The target is FliS from Eubacteriales, a chaperone that assists the secretion of flagellin.

Target sequence: MALKNPYAKYANERVTTASPAELTLMLYEGAIKFCNIAKLDIEKGELGDAMGNVQKARKIIVELQSTLDFQYPVAKDFDIIYNYIFQLMVTANREHTVEAVDAILVELRELRDAWKQVMKAAKNPT

The starting design is a 70-residue minibinder: GFTLEELDRNSKKYKAKIFTENLPEELIATILVFVILVSIAKDGNFSPGMRRASMEVAGQKLSFIMERMQ

A model of the two together, with the target as the first chain:
């Protein structure tokens, strides 16, 4: 499977009991959280803190990307979106604007919401 | 709804469009997620439930994409 246990570093208690899909969802939520904090930092003029929080979100994306198993075709498509998100994060740390962080959040939220929908639908087969 | 063949054909089509057209961020996000969902639906290493669910959600995303690309 292209997504293995990427959470060991970030949520030790949950890693032992959470499914791979649940662990992936937790990482997406964490990245969203750090980007939301970065927006608040920018609005307060605390650009050093903003850069730090975008970097925390970027580290999550890099970890997800590093766990991809390219023997499986699906990994190429995950790599595409993670690369795109990574580039948006580079832009945000260069520009220090709410707009640049919002672009990251558009991507992360779409990914998180779709993942939640799939997990929900998979749990309730009809 | 869409068959897997229809989803796969459209996945390739819209994936190419990301790199050749100037699309809004929201649409890029939806297309990238749609591509992933179709990829999951085709991957035998995912459970049947995950594959079926991914196909269902992919269909919803494709409807949204087609509406916005008109």
């Amino acid at each position: 499977m292209a997504l293995k246990n990427p959470y060991a570093k970030y949520a030790n208690e949950r890693v032992t009991t959470a499914s791979p899909a649940e662990l992936t969802l937790m990482l997406y939520e964490g990245a969203i959280k750090f980007c939301n904090i970065a927006k608040l930092d920018i609005e307060k003029g605390e650009l050093g803190d903003a850069m730090g929080n975008v970097q925390k979100a970027r580290k999550i994306i890099v970890e997800l990307q590093s766990t991809l198993d390219f023997q499986y075709p699906v990994a190429k498509d995950f790599d595409i979106i993670y690369n795109y998100i990574f580039q948006l994060m580079v832009t945000a740390n260069r520009e220090h604007t709410v707009e640049a962080v919002d672009a990251i959040l558009v991507e992360l939220r779409e990914l998180r919401d779709a993942w939640k929908q799939v997990m929900k639908a998979a749990k309730n087969p009809t | 709804g869409f068959t897997l063949e229809e989803l796969d054909r459209n996945s390739k089509k819209y994936k190419a469009k990301i790199f050749t057209e100037n699309l809004p961020e929201e649409l890029i996000a939806t297309i990238l997620v749609f591509v992933i969902l179709v990829s999951i639906a085709k991957d035998g290493n995912f459970s049947p439930g995950m594959r079926r669910a991914s196909m269902e959600v992919a269909g919803q995303k494709l409807s949204f994409i087609m509406e916005r690309m008109q």

The site is mostly helical. Its hydrophobic residues, including Val74, Phe78, Ile81, Tyr84 and Val118, lie alongside the acidic Asp77, Glu107 and Glu110. Nothing here is measured in a lab: structures and outcomes alike are computed. Each design is compared with the parent, the best design up to that point.

## Design 1: position 36

Is lysine in place of the binder's Ile36 likely to hurt the interaction?

Prediction: Yes, severely. From helix 2, isoleucine rests against the target's Asp77, Phe78 and Ile81. With lysine, the complex cannot be modelled reliably, probably because a charge is costly to bury in this largely hydrophobic spot.

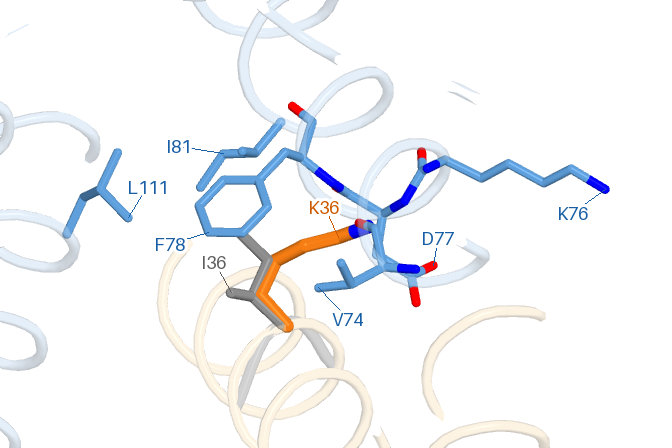
Lysine (orange) in place of Ile36 (gray), overlaid on the parent's pose, with the target's Asp77, Phe78 and Ile81 (blue). Throughout, dashed lines are the polar contacts of just the one model drawn; the text goes by what most predictions agree on, which may be fewer bonds.

## Design 2: position 29

I need a binder at least as good as the parent. Does lysine in place of Ala29 clear that bar?

Prediction: No, it falls far short. This helix 2 alanine sits against the target's Val106, Glu107 and Glu110, and its backbone hydrogen-bonds to Glu107. Lysine yields no dependable complex. Despite the acids nearby, there may be too little room for it.

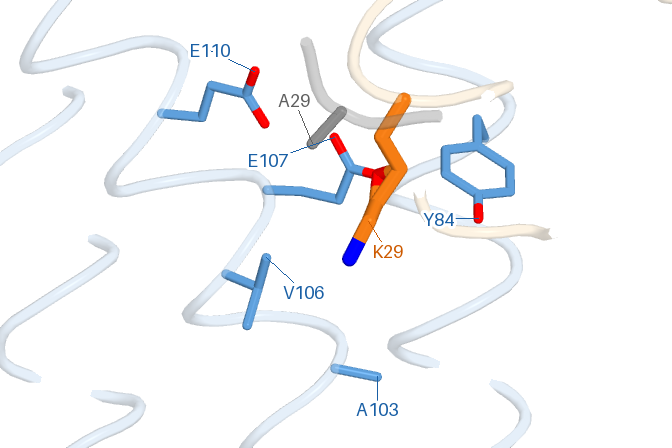
Lysine in place of Ala29, with the target's Val106, Glu107 and Glu110.

## Design 3: position 15

In the model, does histidine in place of the binder's Lys15 tighten or loosen the complex?

Prediction: It loosens it greatly. Lys15, in helix 1, forms a salt bridge with the target's Asp77. Histidine is shorter and mostly neutral, so it probably cannot replace that pairing, and the binder's placement becomes uncertain.

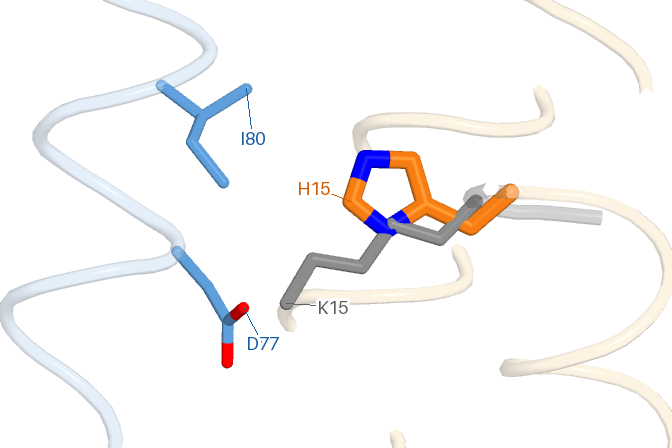
Histidine in place of Lys15, with the target's Asp77 and Ile80.

## Design 4: position 15

Would phenylalanine in place of Lys15 harm the interaction?

Prediction: Yes, badly. An uncharged ring cannot form the salt bridge to the target's Asp77, and again no reliable pose emerges. Both replacements suggest that this position needs its positive charge.

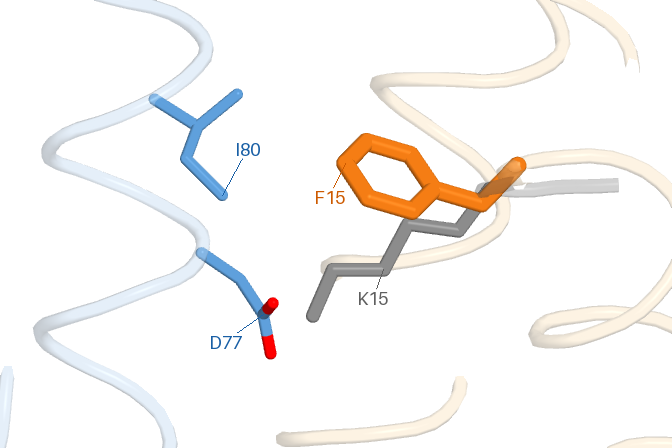
Phenylalanine in place of Lys15, with the target's Asp77 and Ile80.

## Design 5: position 37

Does glutamine in place of the binder's Leu37 measure up to the parent?

Prediction: No, it is far worse. Leu37, in helix 2, only grazes the target's Ala114 and Val118, yet glutamine leaves the pose unresolved. Such light contact does not explain the loss; leucine may support the binder's own fold.

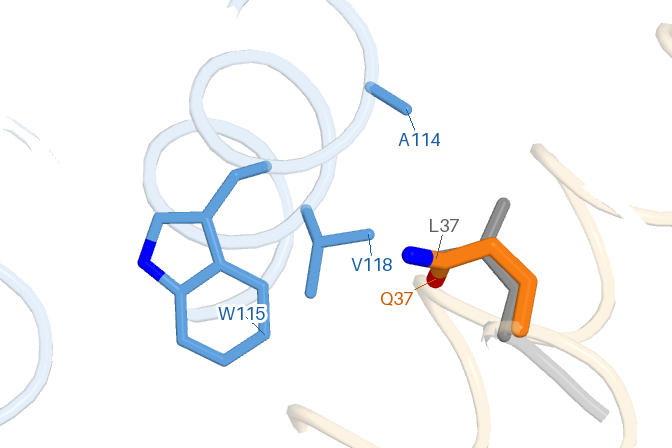
Glutamine in place of Leu37, with the target's Ala114, Trp115 and Val118.

## Design 6: position 25

Is the modelled complex tighter or looser with leucine in place of the binder's Glu25?

Prediction: Much looser. This helix 2 glutamate hydrogen-bonds to the target's Tyr84 and touches Ala103, though it lies near the like-charged Glu107. Leucine removes that repulsion but gives no trustworthy pose, so a polar side chain may suit this spot.

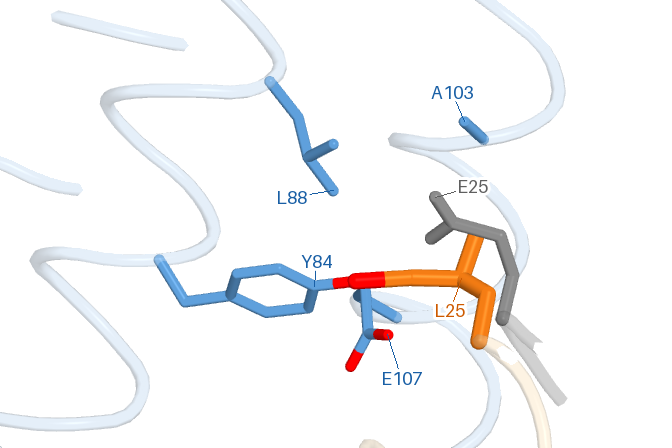
Leucine in place of Glu25, with the target's Tyr84, Ala103 and Glu107.

## Design 7: position 60

Is arginine in place of the binder's Gln60 likely to weaken the interaction?

Prediction: Yes, considerably. Both side chains merely brush the target's Gln117 from helix 3, so the contacts offer no explanation.

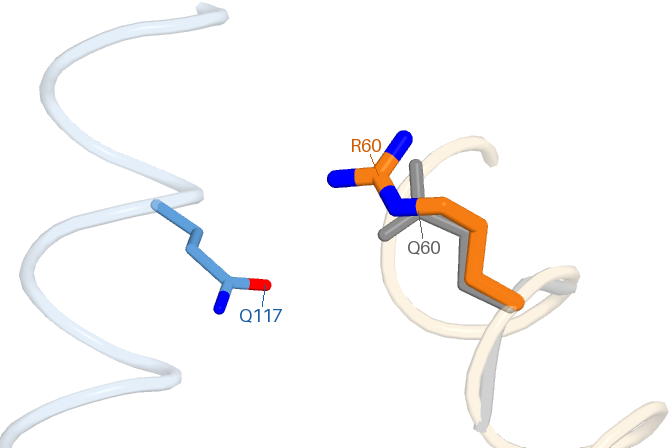
Arginine in place of Gln60, with the target's Gln117.

## Design 8: position 32

Does tryptophan in place of Leu32 give a binder at least as good as the parent?

Prediction: No, it misses by a wide margin. Leucine, in helix 2, lies against the target's Ile81 and Tyr84. Tryptophan keeps both and reaches Ile80, while the binder's Val33 gains the target's Ala114. More contact need not mean a better fit: the large ring may disturb how the helix sits.

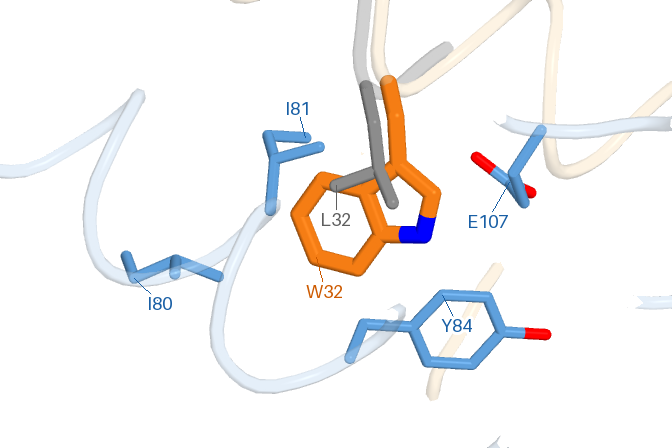
Tryptophan in place of Leu32, with the target's Ile80, Ile81 and Tyr84.

## Design 9: position 33

Does arginine in place of the binder's Val33 tighten or loosen the computed complex?

Prediction: It loosens it sharply. Valine nestles against the target's Glu110 and Leu111 from helix 2. Arginine could in principle pair with the glutamate, but no credible pose results, suggesting it is too long and polar for the space.

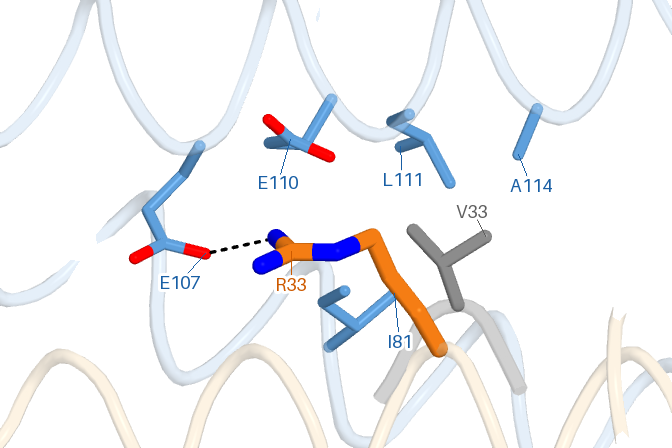
Arginine in place of Val33, with the target's Glu107, Glu110 and Leu111.

## Design 10: position 28

Could methionine in place of the binder's Ile28 hurt the interaction?

Prediction: No, it should actually help. Both residues lean on the target's Tyr84 from helix 2. Nearby, the binder's Glu25 loses its hydrogen bond to Tyr84 but also escapes the target's like-charged Glu107. That relief, or flexible methionine fitting the ring better, may explain the gain. This design becomes the parent.

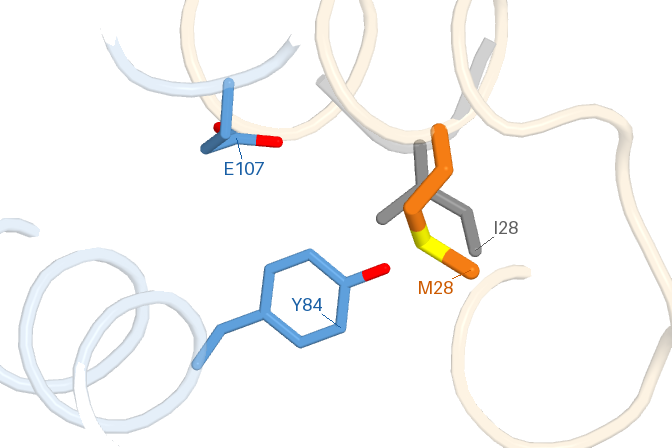
Methionine in place of Ile28, with the target's Tyr84 and Glu107.

## Design 11: position 36

The new parent sets the bar. Does valine in place of Ile36 clear it?

Prediction: Yes, and it surpasses it. Valine keeps isoleucine's contacts with the target's Asp77, Phe78 and Ile81, so the contacts alone do not explain the gain. Still branched and hydrophobic but a carbon smaller, it may settle in more easily. Val36 joins Met28 in the parent.

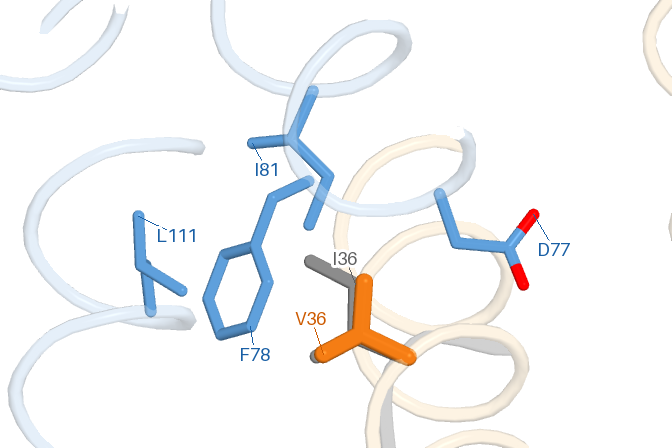
Valine in place of Ile36, with the target's Asp77, Phe78 and Ile81.

## Design 12: position 39

In the model, does aspartate in place of the binder's Ser39 tighten or loosen the complex?

Prediction: It loosens it markedly. This helix 2 serine touches the target's Val74 and Asp77 and hydrogen-bonds to the latter. Aspartate still touches both but trades the bond for a neighbouring like charge, the probable cause. The binder's Ile40 also loses the target's Phe78.

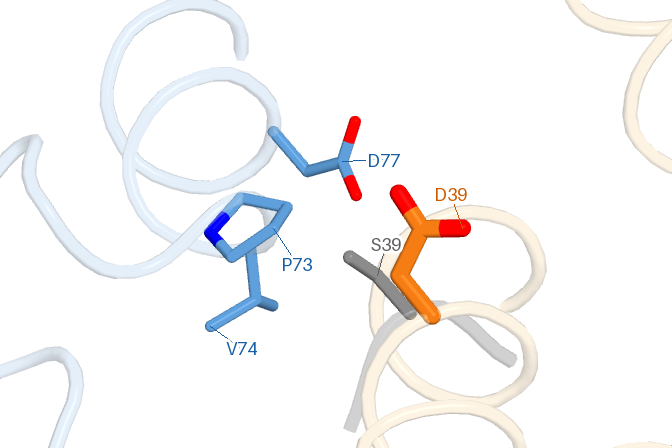
Aspartate in place of Ser39, with the target's Pro73, Val74 and Asp77.

## Design 13: position 53

Is histidine in place of the binder's Ala53 likely to damage the interaction?

Prediction: Yes, heavily. Alanine, in helix 3, fits against the target's Val118, Ala121 and Ala122; histidine retains only Ala121. The binder's Leu37 gains the target's Ala114, but its Ser39, Ile40 and Val57 lose packing with the target's Asp77, Phe78 and Val118, respectively. The ring seems to wedge the surfaces apart.

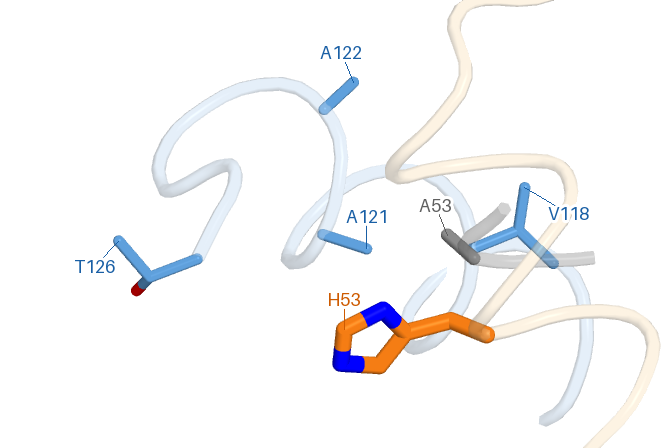
Histidine in place of Ala53, with the target's Val118, Ala121 and Ala122.

## Design 14: position 53

Can leucine in place of Ala53 match the parent?

Prediction: No, it falls well short. Leucine is hydrophobic like alanine's partners, the target's Val118, Ala121 and Ala122, yet it gives no reliable complex. Taken with histidine, this points to size as the limit.

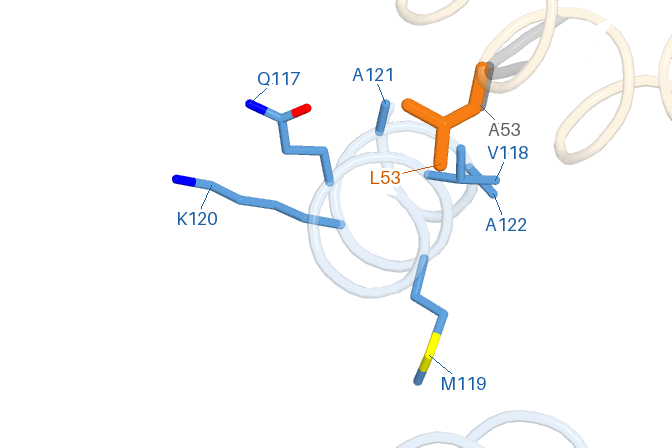
Leucine in place of Ala53, overlaid on the parent's pose, with the target's Val118, Ala121 and Ala122.

## Design 15: position 39

Does glutamate in place of Ser39 make the modelled complex tighter or looser?

Prediction: Far looser. Glutamate keeps the target's Val74 but gives up serine's packing and hydrogen bond with Asp77, while staying near its charge. The binder's Ile40 again loses the target's Phe78. The longer acid apparently meets the same repulsion as aspartate.

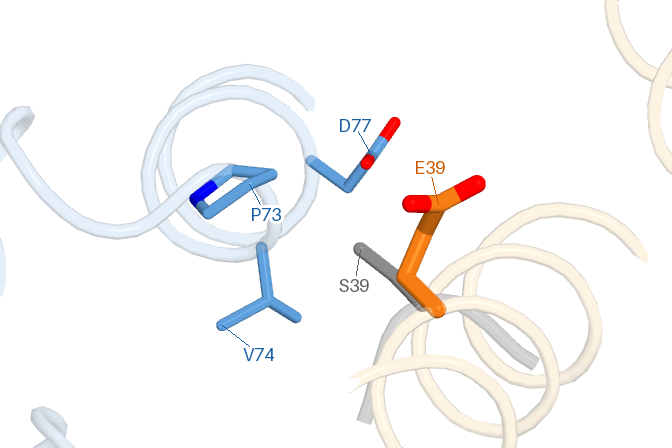
Glutamate in place of Ser39, with the target's Pro73, Val74 and Asp77.

## Design 16: position 50

Would phenylalanine in place of the binder's Met50 hurt the interaction?

Prediction: No, it should improve it. From helix 3, methionine contacts the target's Val118 and Ala122. Phenylalanine keeps Val118, gives up Ala122 and reaches the target's Ala21, Trp115 and Met119. Its ring appears to fill a hydrophobic recess that methionine leaves open. The parent now carries Phe50 too.

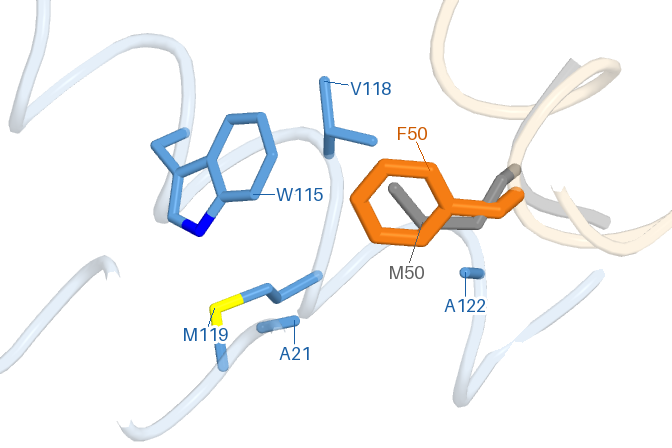
Phenylalanine in place of Met50, with the target's Ala21, Trp115, Val118 and Met119.

## Design 17: position 36

Is a binder with alanine in place of Val36 at least as good as this parent?

Prediction: No, it trails far behind. Valine contacts the target's Asp77, Phe78 and Ile81, whereas alanine reaches only Phe78. Trimming isoleucine to valine helps, but going further probably leaves a gap.

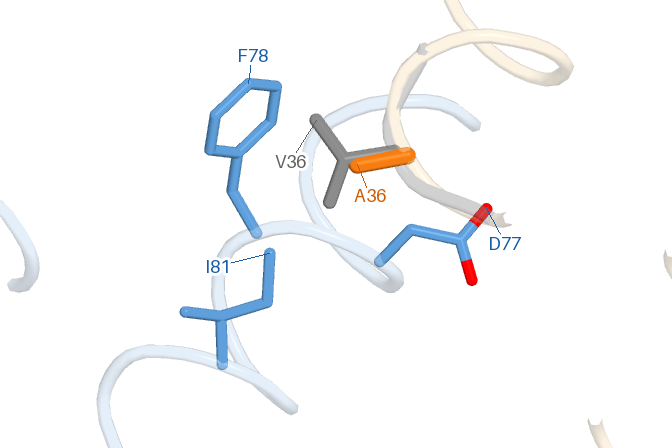
Alanine in place of Val36, with the target's Asp77, Phe78 and Ile81.

## Design 18: position 32

In the model, does valine in place of the binder's Leu32 tighten or loosen the complex?

Prediction: It loosens it. Valine keeps leucine's contacts with the target's Ile81 and Tyr84 and adds Glu107. The binder's Phe19 gains the target's Ile80, but its Val36 loses the target's Asp77. With both larger and smaller residues faring worse, leucine's shape seems to seat the helix best.

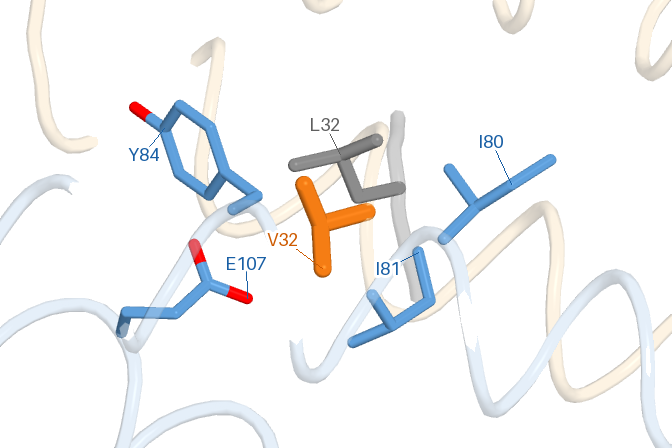
Valine in place of Leu32, with the target's Ile81, Tyr84 and Glu107.

## What this target wants

The best design overall is design 16, which combines methionine in place of Ile28, valine in place of Ile36 and phenylalanine in place of Met50. It is predicted to bind far better than the starting design, with a confidently modelled interface.

Final sequence: GFTLEELDRNSKKYKAKIFTENLPEELMATILVFVVLVSIAKDGNFSPGFRRASMEVAGQKLSFIMERMQ

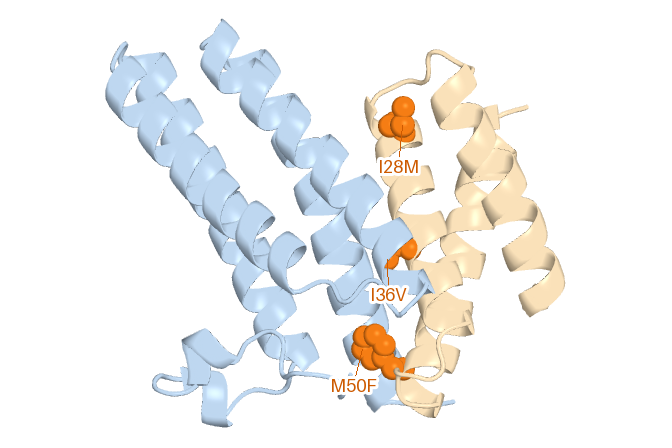
The whole final complex, with the target pale blue, the binder pale orange and the side chains that differ from the start as orange spheres.

The predictions favor closely sized hydrophobic residues along the binder's helix 2: methionine at 28 against the target's Tyr84, leucine at 32 against Ile81 and Tyr84, valine at 33 against Glu110 and Leu111, and valine at 36 against Asp77, Phe78 and Ile81. In helix 3, they favor phenylalanine at 50, reaching the target's Trp115 and Met119. Binder positions 29 and 53 appear to need something as small as alanine.

The target's Asp77 is best served by the binder's Lys15 salt bridge and Ser39 hydrogen bond. The binder's Lys61 and Thr30 also pair with the target's Glu110 in the final model, though neither is varied here. The predictions favor keeping the binder's Glu25, Leu37 and Gln60 as well, for less clear reasons.

They argue against acids at binder position 39, bulk at 53, going larger or smaller at 32, and alanine at 36. They also disfavor long, positive side chains at 29, 33 and 36, however inviting the target's nearby acids look.